Mutating a nanobody against an LprI family protein

The target is a lysozyme inhibitor LprI family protein from Novosphingobium: MGPQTGNVHWGLERSECRRLSELDALLNRTYQSKMRSLSPKDRLSLRDSQRAWLAGLNESCGLGNDAKILDEATSDCFADEVRKRIAQLQQY

The starting nanobody, numbered sequentially like the target, is: QVKLQESGGGLVQPGGSLRLSCASSVPLSSFQVMGWYRQAPGKQRELVAGILLSGITLYADSVKGRFTISRDDAKNTVFLQMNSLTTEDTAVYYCNARTGDGPDSVDYWGQGTQVTVSS

Here is the predicted structure of the unmutated complex.
């Protein structure tokens, strides 16, 4: 019985895992691209902004400070927050 | 060939701490998700913690607040900091990395590192 049994990853169906994985990859690509375009000083500012955003993500989705296995409602919230962050990074 | 190597396991008293490391033979950016699973004797392997390419982290309820997953892309290494350990945390801990989320995704596994919490 390997970890792939049941086709559920972190409490989500495979299609939801794919959606979140694709958005996460886009977030990471957007962040890295912006980092490469910035001065060393501005890179530090963006890095700190990203760390703060990551730290607050669970609270933004109503989870408080608890880390949890994602469910469908949390998955929708994370997807929306990730999309918003991508747009913010593109303007940075 | 992708290779994951765990280290940092051992014997620790209840209430103690351990830090597990998982070194990857390829850049961590090769994976969409990495994580830690554990398997206690007679039980199925269960998710402990995961970290996504962007740095988003997820935890099983049983370890929240006690364990912290992190990644260091420069060292090609993922870490699991385990605090406030109890005997229920005794297990072999496995590092996992997955390249995708479709039917052709590939999971890679380390060989595991034993964590024993005992008086």
């Amino acid at each position: 019985m390997g970890p792939q049994t049941g086709n559920v990853h972190w409490g989500l169906e495979r299609s939801e895992c794919r959606r979140l994985s694709e958005l996460d990859a886009l977030l990471n690509r957007t962040y890295q691209s912006k980092m490469r375009s910035l001065s060393p000083k501005d890179r530090l500012s963006l890095r700190d902004s990203q760390r703060a955003w990551l730290a607050g993500l669970n609270e933004s989705c109503g989870l408080g400070n608890d880390a949890k296995i994602l469910d469908e409602a949390t998955s929708d919230c994370f997807a929306d927050e990730v999309r918003k962050r991508i747009a913010q990074l593109q303007q940075y | 060939q992708v290779k994951l190597q765990e280290s940092g396991g051992g014997l620790v008293q209840p209430g103690g701490s351990l830090r597990l490391s998982c070194a990857s033979s390829v850049p961590l950016s090769s994976f969409q998700v990495m994580g830690w699973y554990r398997q206690a004797p007679g039980k199925q392997r269960e998710l402990v913690a995961g970290i996504l390419l962007s740095g988003i982290t997820l935890y099983a309820d049983s370890v929240k607040g006690r364990f912290t997953i992190s990644r260091d892309d420069a060292k090609n290494t993922v870490f699991l900091q385990m605090n406030s350990l109890t005997t229920e945390d005794t297990a072999v801990y496995y590092c996992n990395a997955r390249t995708g989320d479709g039917p052709d995704s590939v999971d890679y596994w380390g060989q595991g590192t034993q964590v024993t919490v005992s008086s």

All structures and outcomes here come from computation, and none is an experimental measurement.

1. S54T, in the nanobody's CDR2, gives a poorer predicted binder. S54 hydrogen bonds to the target's helical D24 through both backbone and side chain, and rests against target L27. Threonine keeps the hydroxyl, but its added methyl may crowd this spot. The mutant cannot be placed reliably, and the starting sequence remains the template.

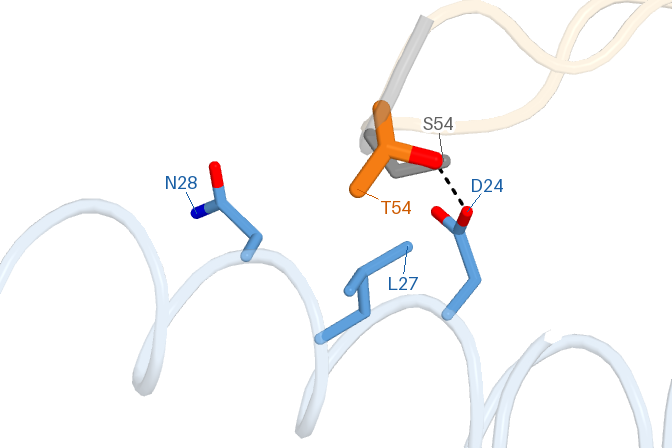
S54T beside target D24, L27 and N28, with the old side chain gray, the new one orange and target residues blue. Here and below, any dashes link polar atoms that lie close in one sampled model; the description keeps to bonds found in a majority of the models.

2. Q32K in CDR1, with L58I and Y59D in CDR2, is predicted to diminish binding sharply. In the template, Q32 grazes target S21, L58 contacts target W10 and L70, and Y59 lies against target A67 while forming a backbone hydrogen bond with target I69. No dependable pose emerges to show which mutation is responsible, and the set is dropped.

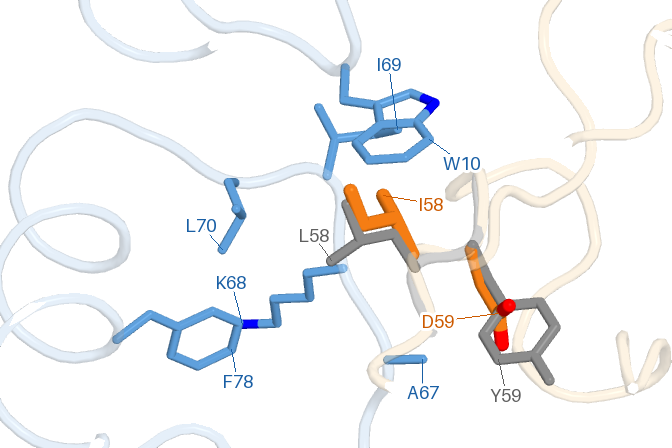
L58I and Y59D, overlaid on the template's pose, with target W10, A67, K68, I69, L70 and F78.

3. V33F in CDR1 and D101S in CDR3 leave predicted binding about the same. V33 touches target W10, whereas F33 finds no steady partner. S101 trades the aspartate's hydrogen bonds with target R14 and R18 for contact with target E22. The pose shifts, and S54 loses target L27. The lost contacts seem replaceable, but the template is unchanged.

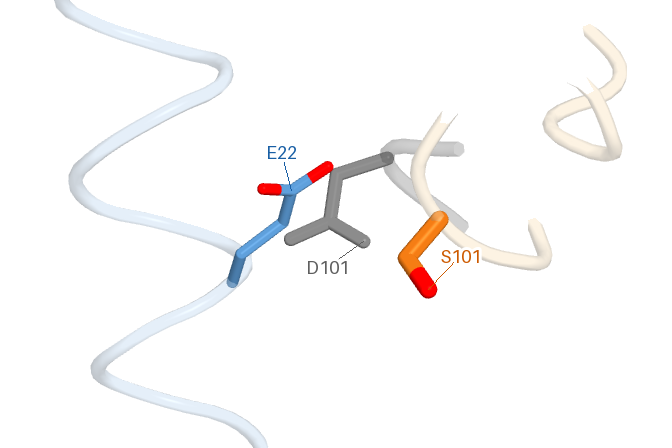
D101S near target E22, with the old binder overlaid on the new pose.

4. The CDR2 combination S54L, I56V and L58F is a much poorer predicted binder. Leucine cannot make serine's side-chain hydrogen bond to target D24, valine shortens the residue touching target L57, and phenylalanine adds bulk beside target W10 and L70. Any of these could contribute, since the new pose is uncertain. None is kept.

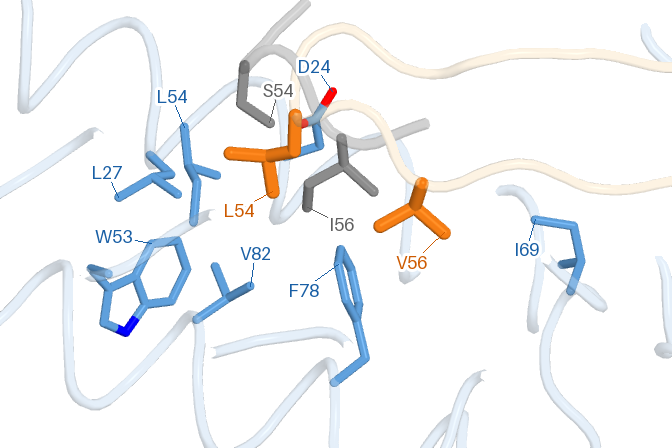
S54L and I56V among target D24, L27, W53, L54, I69, F78 and V82.

5. Pairing L52R with G55I in CDR2 is predicted to diminish binding. L52 sits against target W10 and D24, and G55 brushes target L54. Arginine could in principle pair with that aspartate, but no reliable pose supports this. Burying a charge or replacing a flexible glycine may be costly, and the template stays.

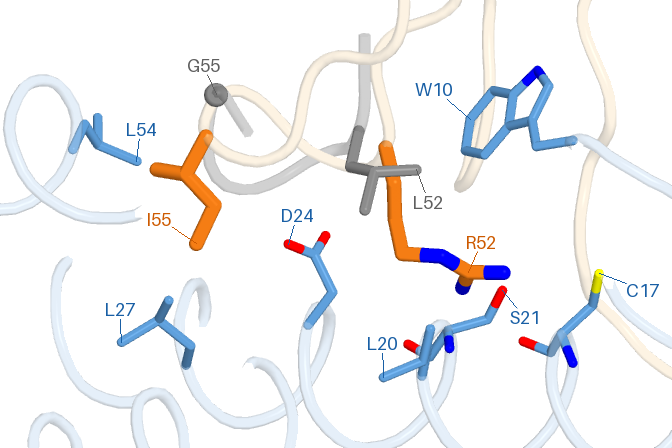
G55I and L52R, overlaid on the template's pose, near target W10, L20, D24 and L54.

6. With Q32K, L52F and the CDR3 mutation D104E, the design is a better predicted binder. K32 settles against target S21, which glutamine only grazed. F52 keeps leucine's contacts with target W10 and D24 and also reaches L20, while nanobody position 104 has no steady contact before or after. Fuller packing along the helix is a plausible cause, though no single mutation can be credited. This design becomes the template.

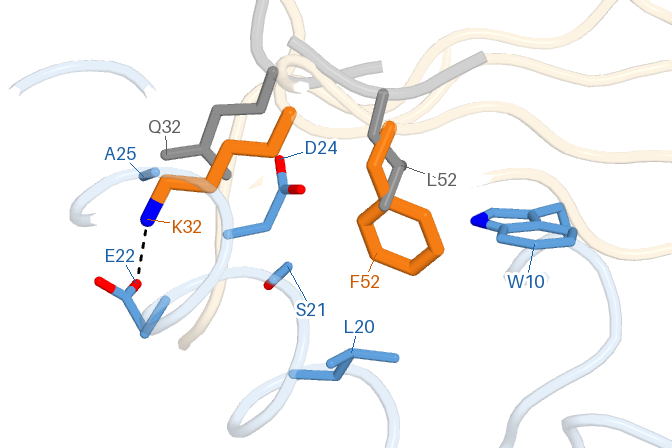
L52F and Q32K with target W10, L20, S21, E22, D24 and A25.

7. S54G makes a poorer predicted binder. Glycine retains the backbone hydrogen bond to target D24 but gives up the side-chain bond and the contact with target L27. As the pose shifts, nanobody I56 meets target D24 and nanobody L53 leaves target N28. The serine side chain appears to help anchor the loop, and it stays.

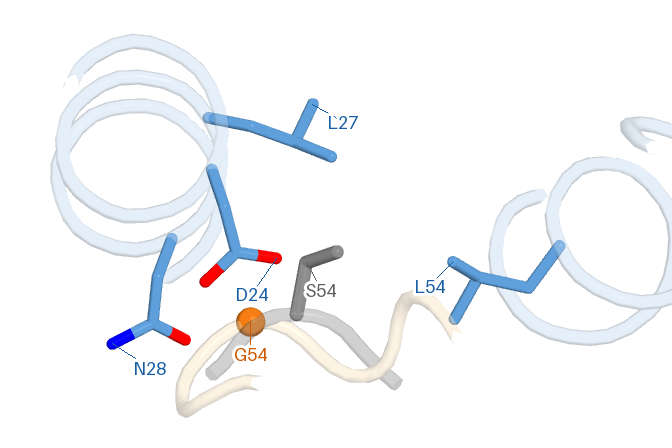
S54G with target D24, L27, N28 and L54.

8. Together, L53N, S54M and D101Q are predicted to diminish binding greatly. Asparagine puts a polar group where L53 lies against target A25 and N28, and methionine removes the hydroxyl that bonds to target D24. In this template, D101 touches target R18 and hydrogen bonds to target S21, which a longer glutamine might disturb. The design has no trustworthy pose and is set aside.

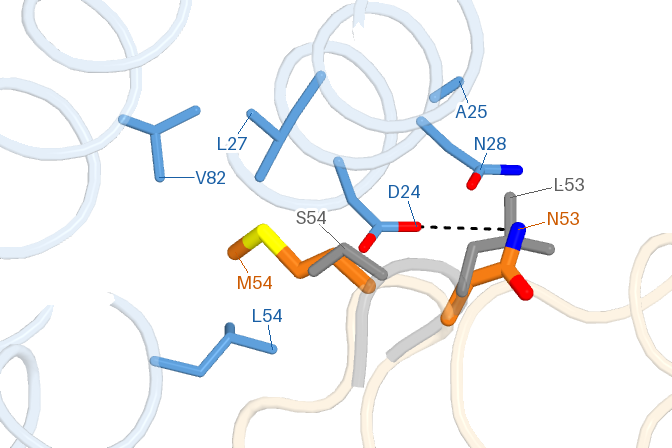
S54M and L53N near target D24, A25, L27 and N28.

9. S54R yields a far poorer predicted binder. A positive charge near target D24 looks attractive, yet the mutant cannot be positioned with confidence. Arginine is probably too long for a site where the nanobody's backbone already bonds to that aspartate. The template keeps serine.

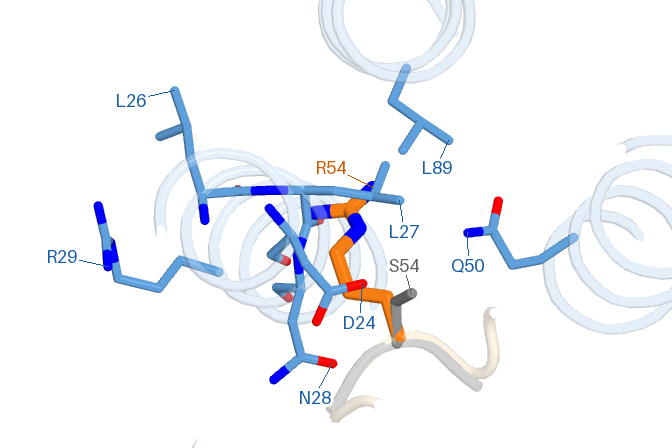
S54R, overlaid on the template's pose, near target D24, L27, N28 and R29.

10. S54N is predicted to diminish binding severely. Asparagine can donate hydrogen bonds, but its amide is larger than a hydroxyl and presumably cannot reproduce serine's fit against target D24 and L27. Its own contacts are unresolved, and the mutation is discarded.

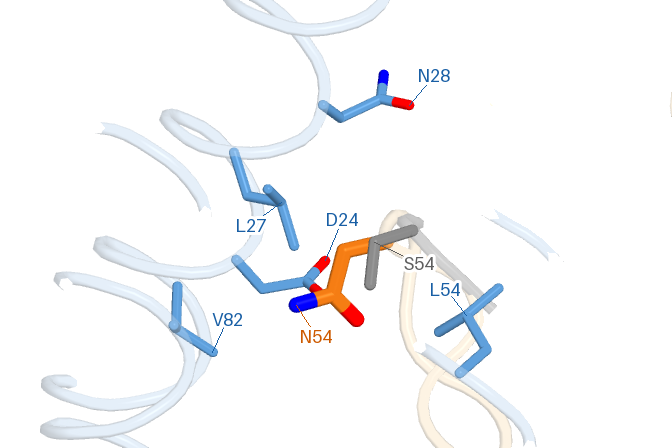
S54N, overlaid on the template's pose, with target D24, L27, N28, L54 and V82.

11. The L58P design is a much poorer predicted binder. L58 contacts target W10 in the template, while the mutant has no dependable pose. Proline lacks a backbone NH and restricts the chain, so it may distort the strand that brings nanobody Y59 alongside target I69. The template stands.

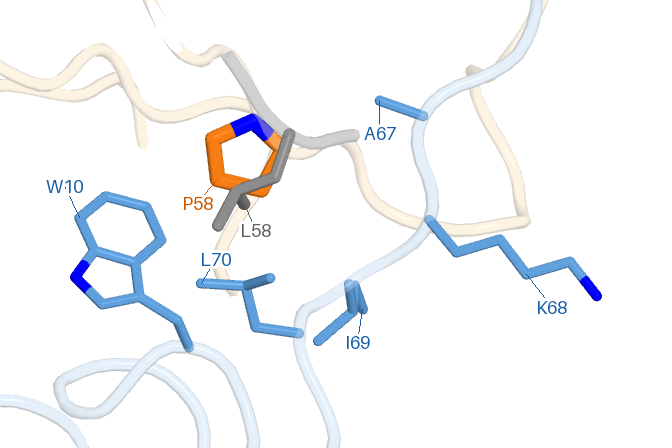
L58P with target W10, A67, K68, I69 and L70.

12. G102Y, in CDR3, is predicted to diminish binding markedly. G102 only skims target R18, and the tyrosine's contacts cannot be assigned reliably. The loop may need glycine's flexibility or lack room for a ring. Glycine is retained.

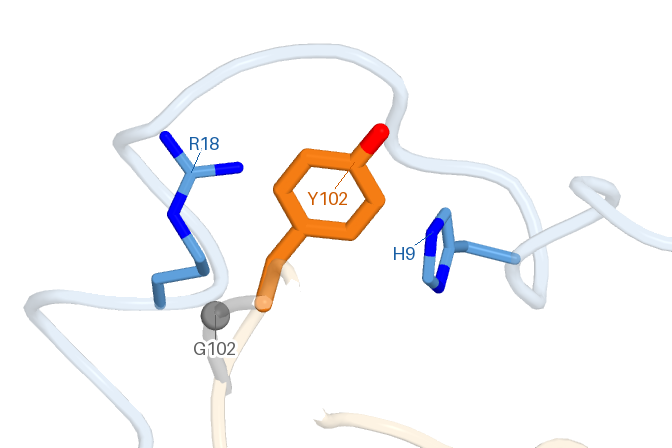
G102Y, overlaid on the template's pose, with target H9 and R18.

13. L58I on its own is predicted to boost binding. The side chain changes partners, from target W10 to target L70. Isoleucine is as large as leucine and also hydrophobic, but branches closer to the backbone, which may suit this target loop better. The mutation joins the template.

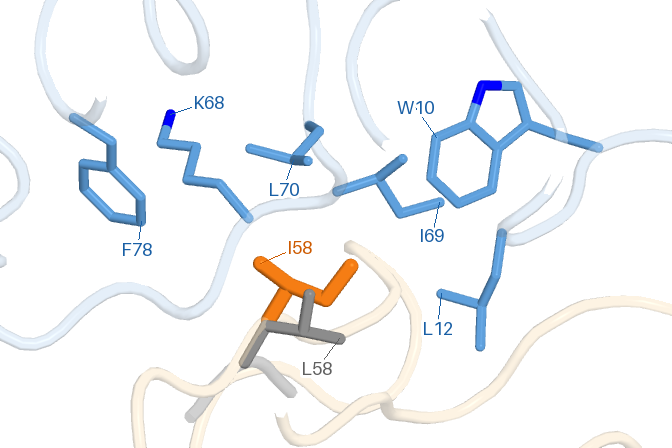
L58I among target W10, L12, K68, I69, L70 and F78.

14. Y59D produces a poorer predicted binder. Tyrosine's contact with target A67 and its backbone hydrogen bond with target I69 give way to glancing contacts with target K68 and I69. The pose shifts and nanobody A60 also loses target I69, suggesting that the strand sits less snugly against this loop. The template is unchanged.

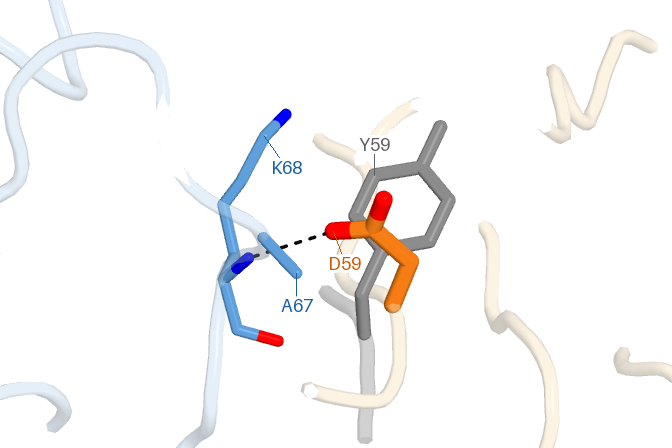
Y59D beside target A67 and K68.

15. Y59D combined with D107G in CDR3 is predicted to boost binding. Here D59 preserves tyrosine's contacts with target A67 and I69 and adds a backbone hydrogen bond with target K68, while nanobody R98 gains contact with target E13. Only D107G separates this design from the previous one, so it makes the difference when D59 is present. Neither D107 nor G107 steadily touches the target, which suggests an indirect effect, perhaps on the shape of CDR3. Both mutations enter the template.

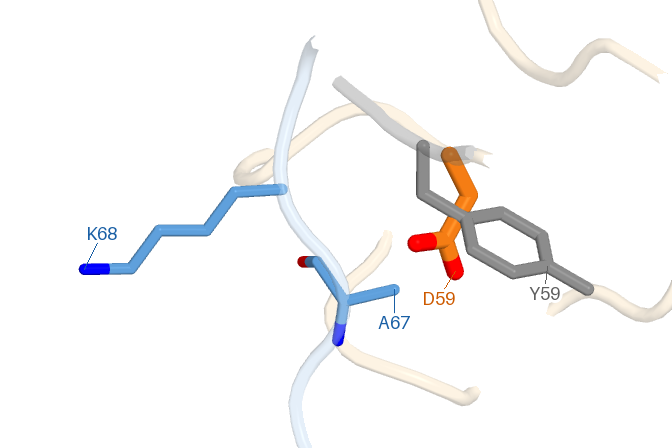
Y59D with target A67 and K68.

16. F52L and I58N, with N96G in CDR3, make a far poorer predicted binder. L52 keeps target D24 but exchanges target L20 and S21 for W10, and N58 contacts target W10 in place of L70. G96 loses asparagine's faint touch on target L12. In the shifted pose, nanobody V33 and Y37 also lose target L12, including Y37's hydrogen bond to its backbone. Reduced hydrophobic packing is a likely cause, though the mutations' effects cannot be separated. None is carried forward.

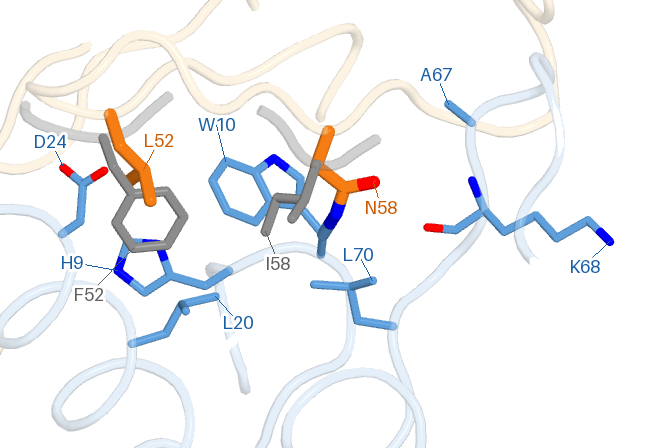
I58N and F52L near target W10, L20, D24 and L70.

The best design is design 15, which carries Q32K, L52F, L58I, Y59D, D104E and D107G. It is a far better predicted binder than the starting nanobody, and its interface is modelled with confidence.

Its sequence is: QVKLQESGGGLVQPGGSLRLSCASSVPLSSFKVMGWYRQAPGKQRELVAGIFLSGITIDADSVKGRFTISRDDAKNTVFLQMNSLTTEDTAVYYCNARTGDGPESVGYWGQGTQVTVSS

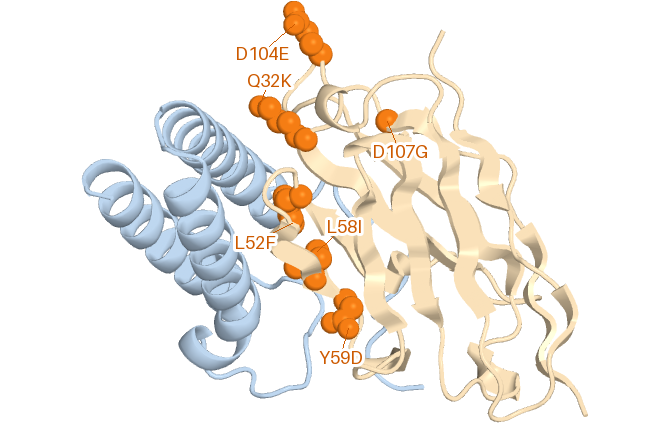
The whole final complex, with the target pale blue, the nanobody pale orange and side chains that differ from the start as orange spheres.

The predictions favor a binder that fits CDR2 closely against the target helix bearing D24. Nanobody L53 and S54 both hydrogen bond to that aspartate, and serine outperforms every replacement tried at 54, apparently by combining small size with a hydroxyl. Hydrophobic residues flank this anchor: aromatic F52 covers target L20, S21 and D24, and I56 meets target W53, L57 and F78.

Along the target loop from A67 to L70, the predictions favor isoleucine at nanobody position 58, backbone hydrogen bonding at 59 and contact from the small A60. Aspartate at 59 is favored only alongside G107. On another target loop, L12 is held by nanobody V33, R98 and the framework residues Y37 and L47, with the positive R98 also forming a salt bridge to target E13.

The changes to avoid in the nanobody are replacing S54, putting proline at 58 and putting tyrosine at 102. Other mutations are best judged in context: Q32K, L58I and Y59D together sharply diminish predicted binding in the starting sequence, yet all three belong to the best design.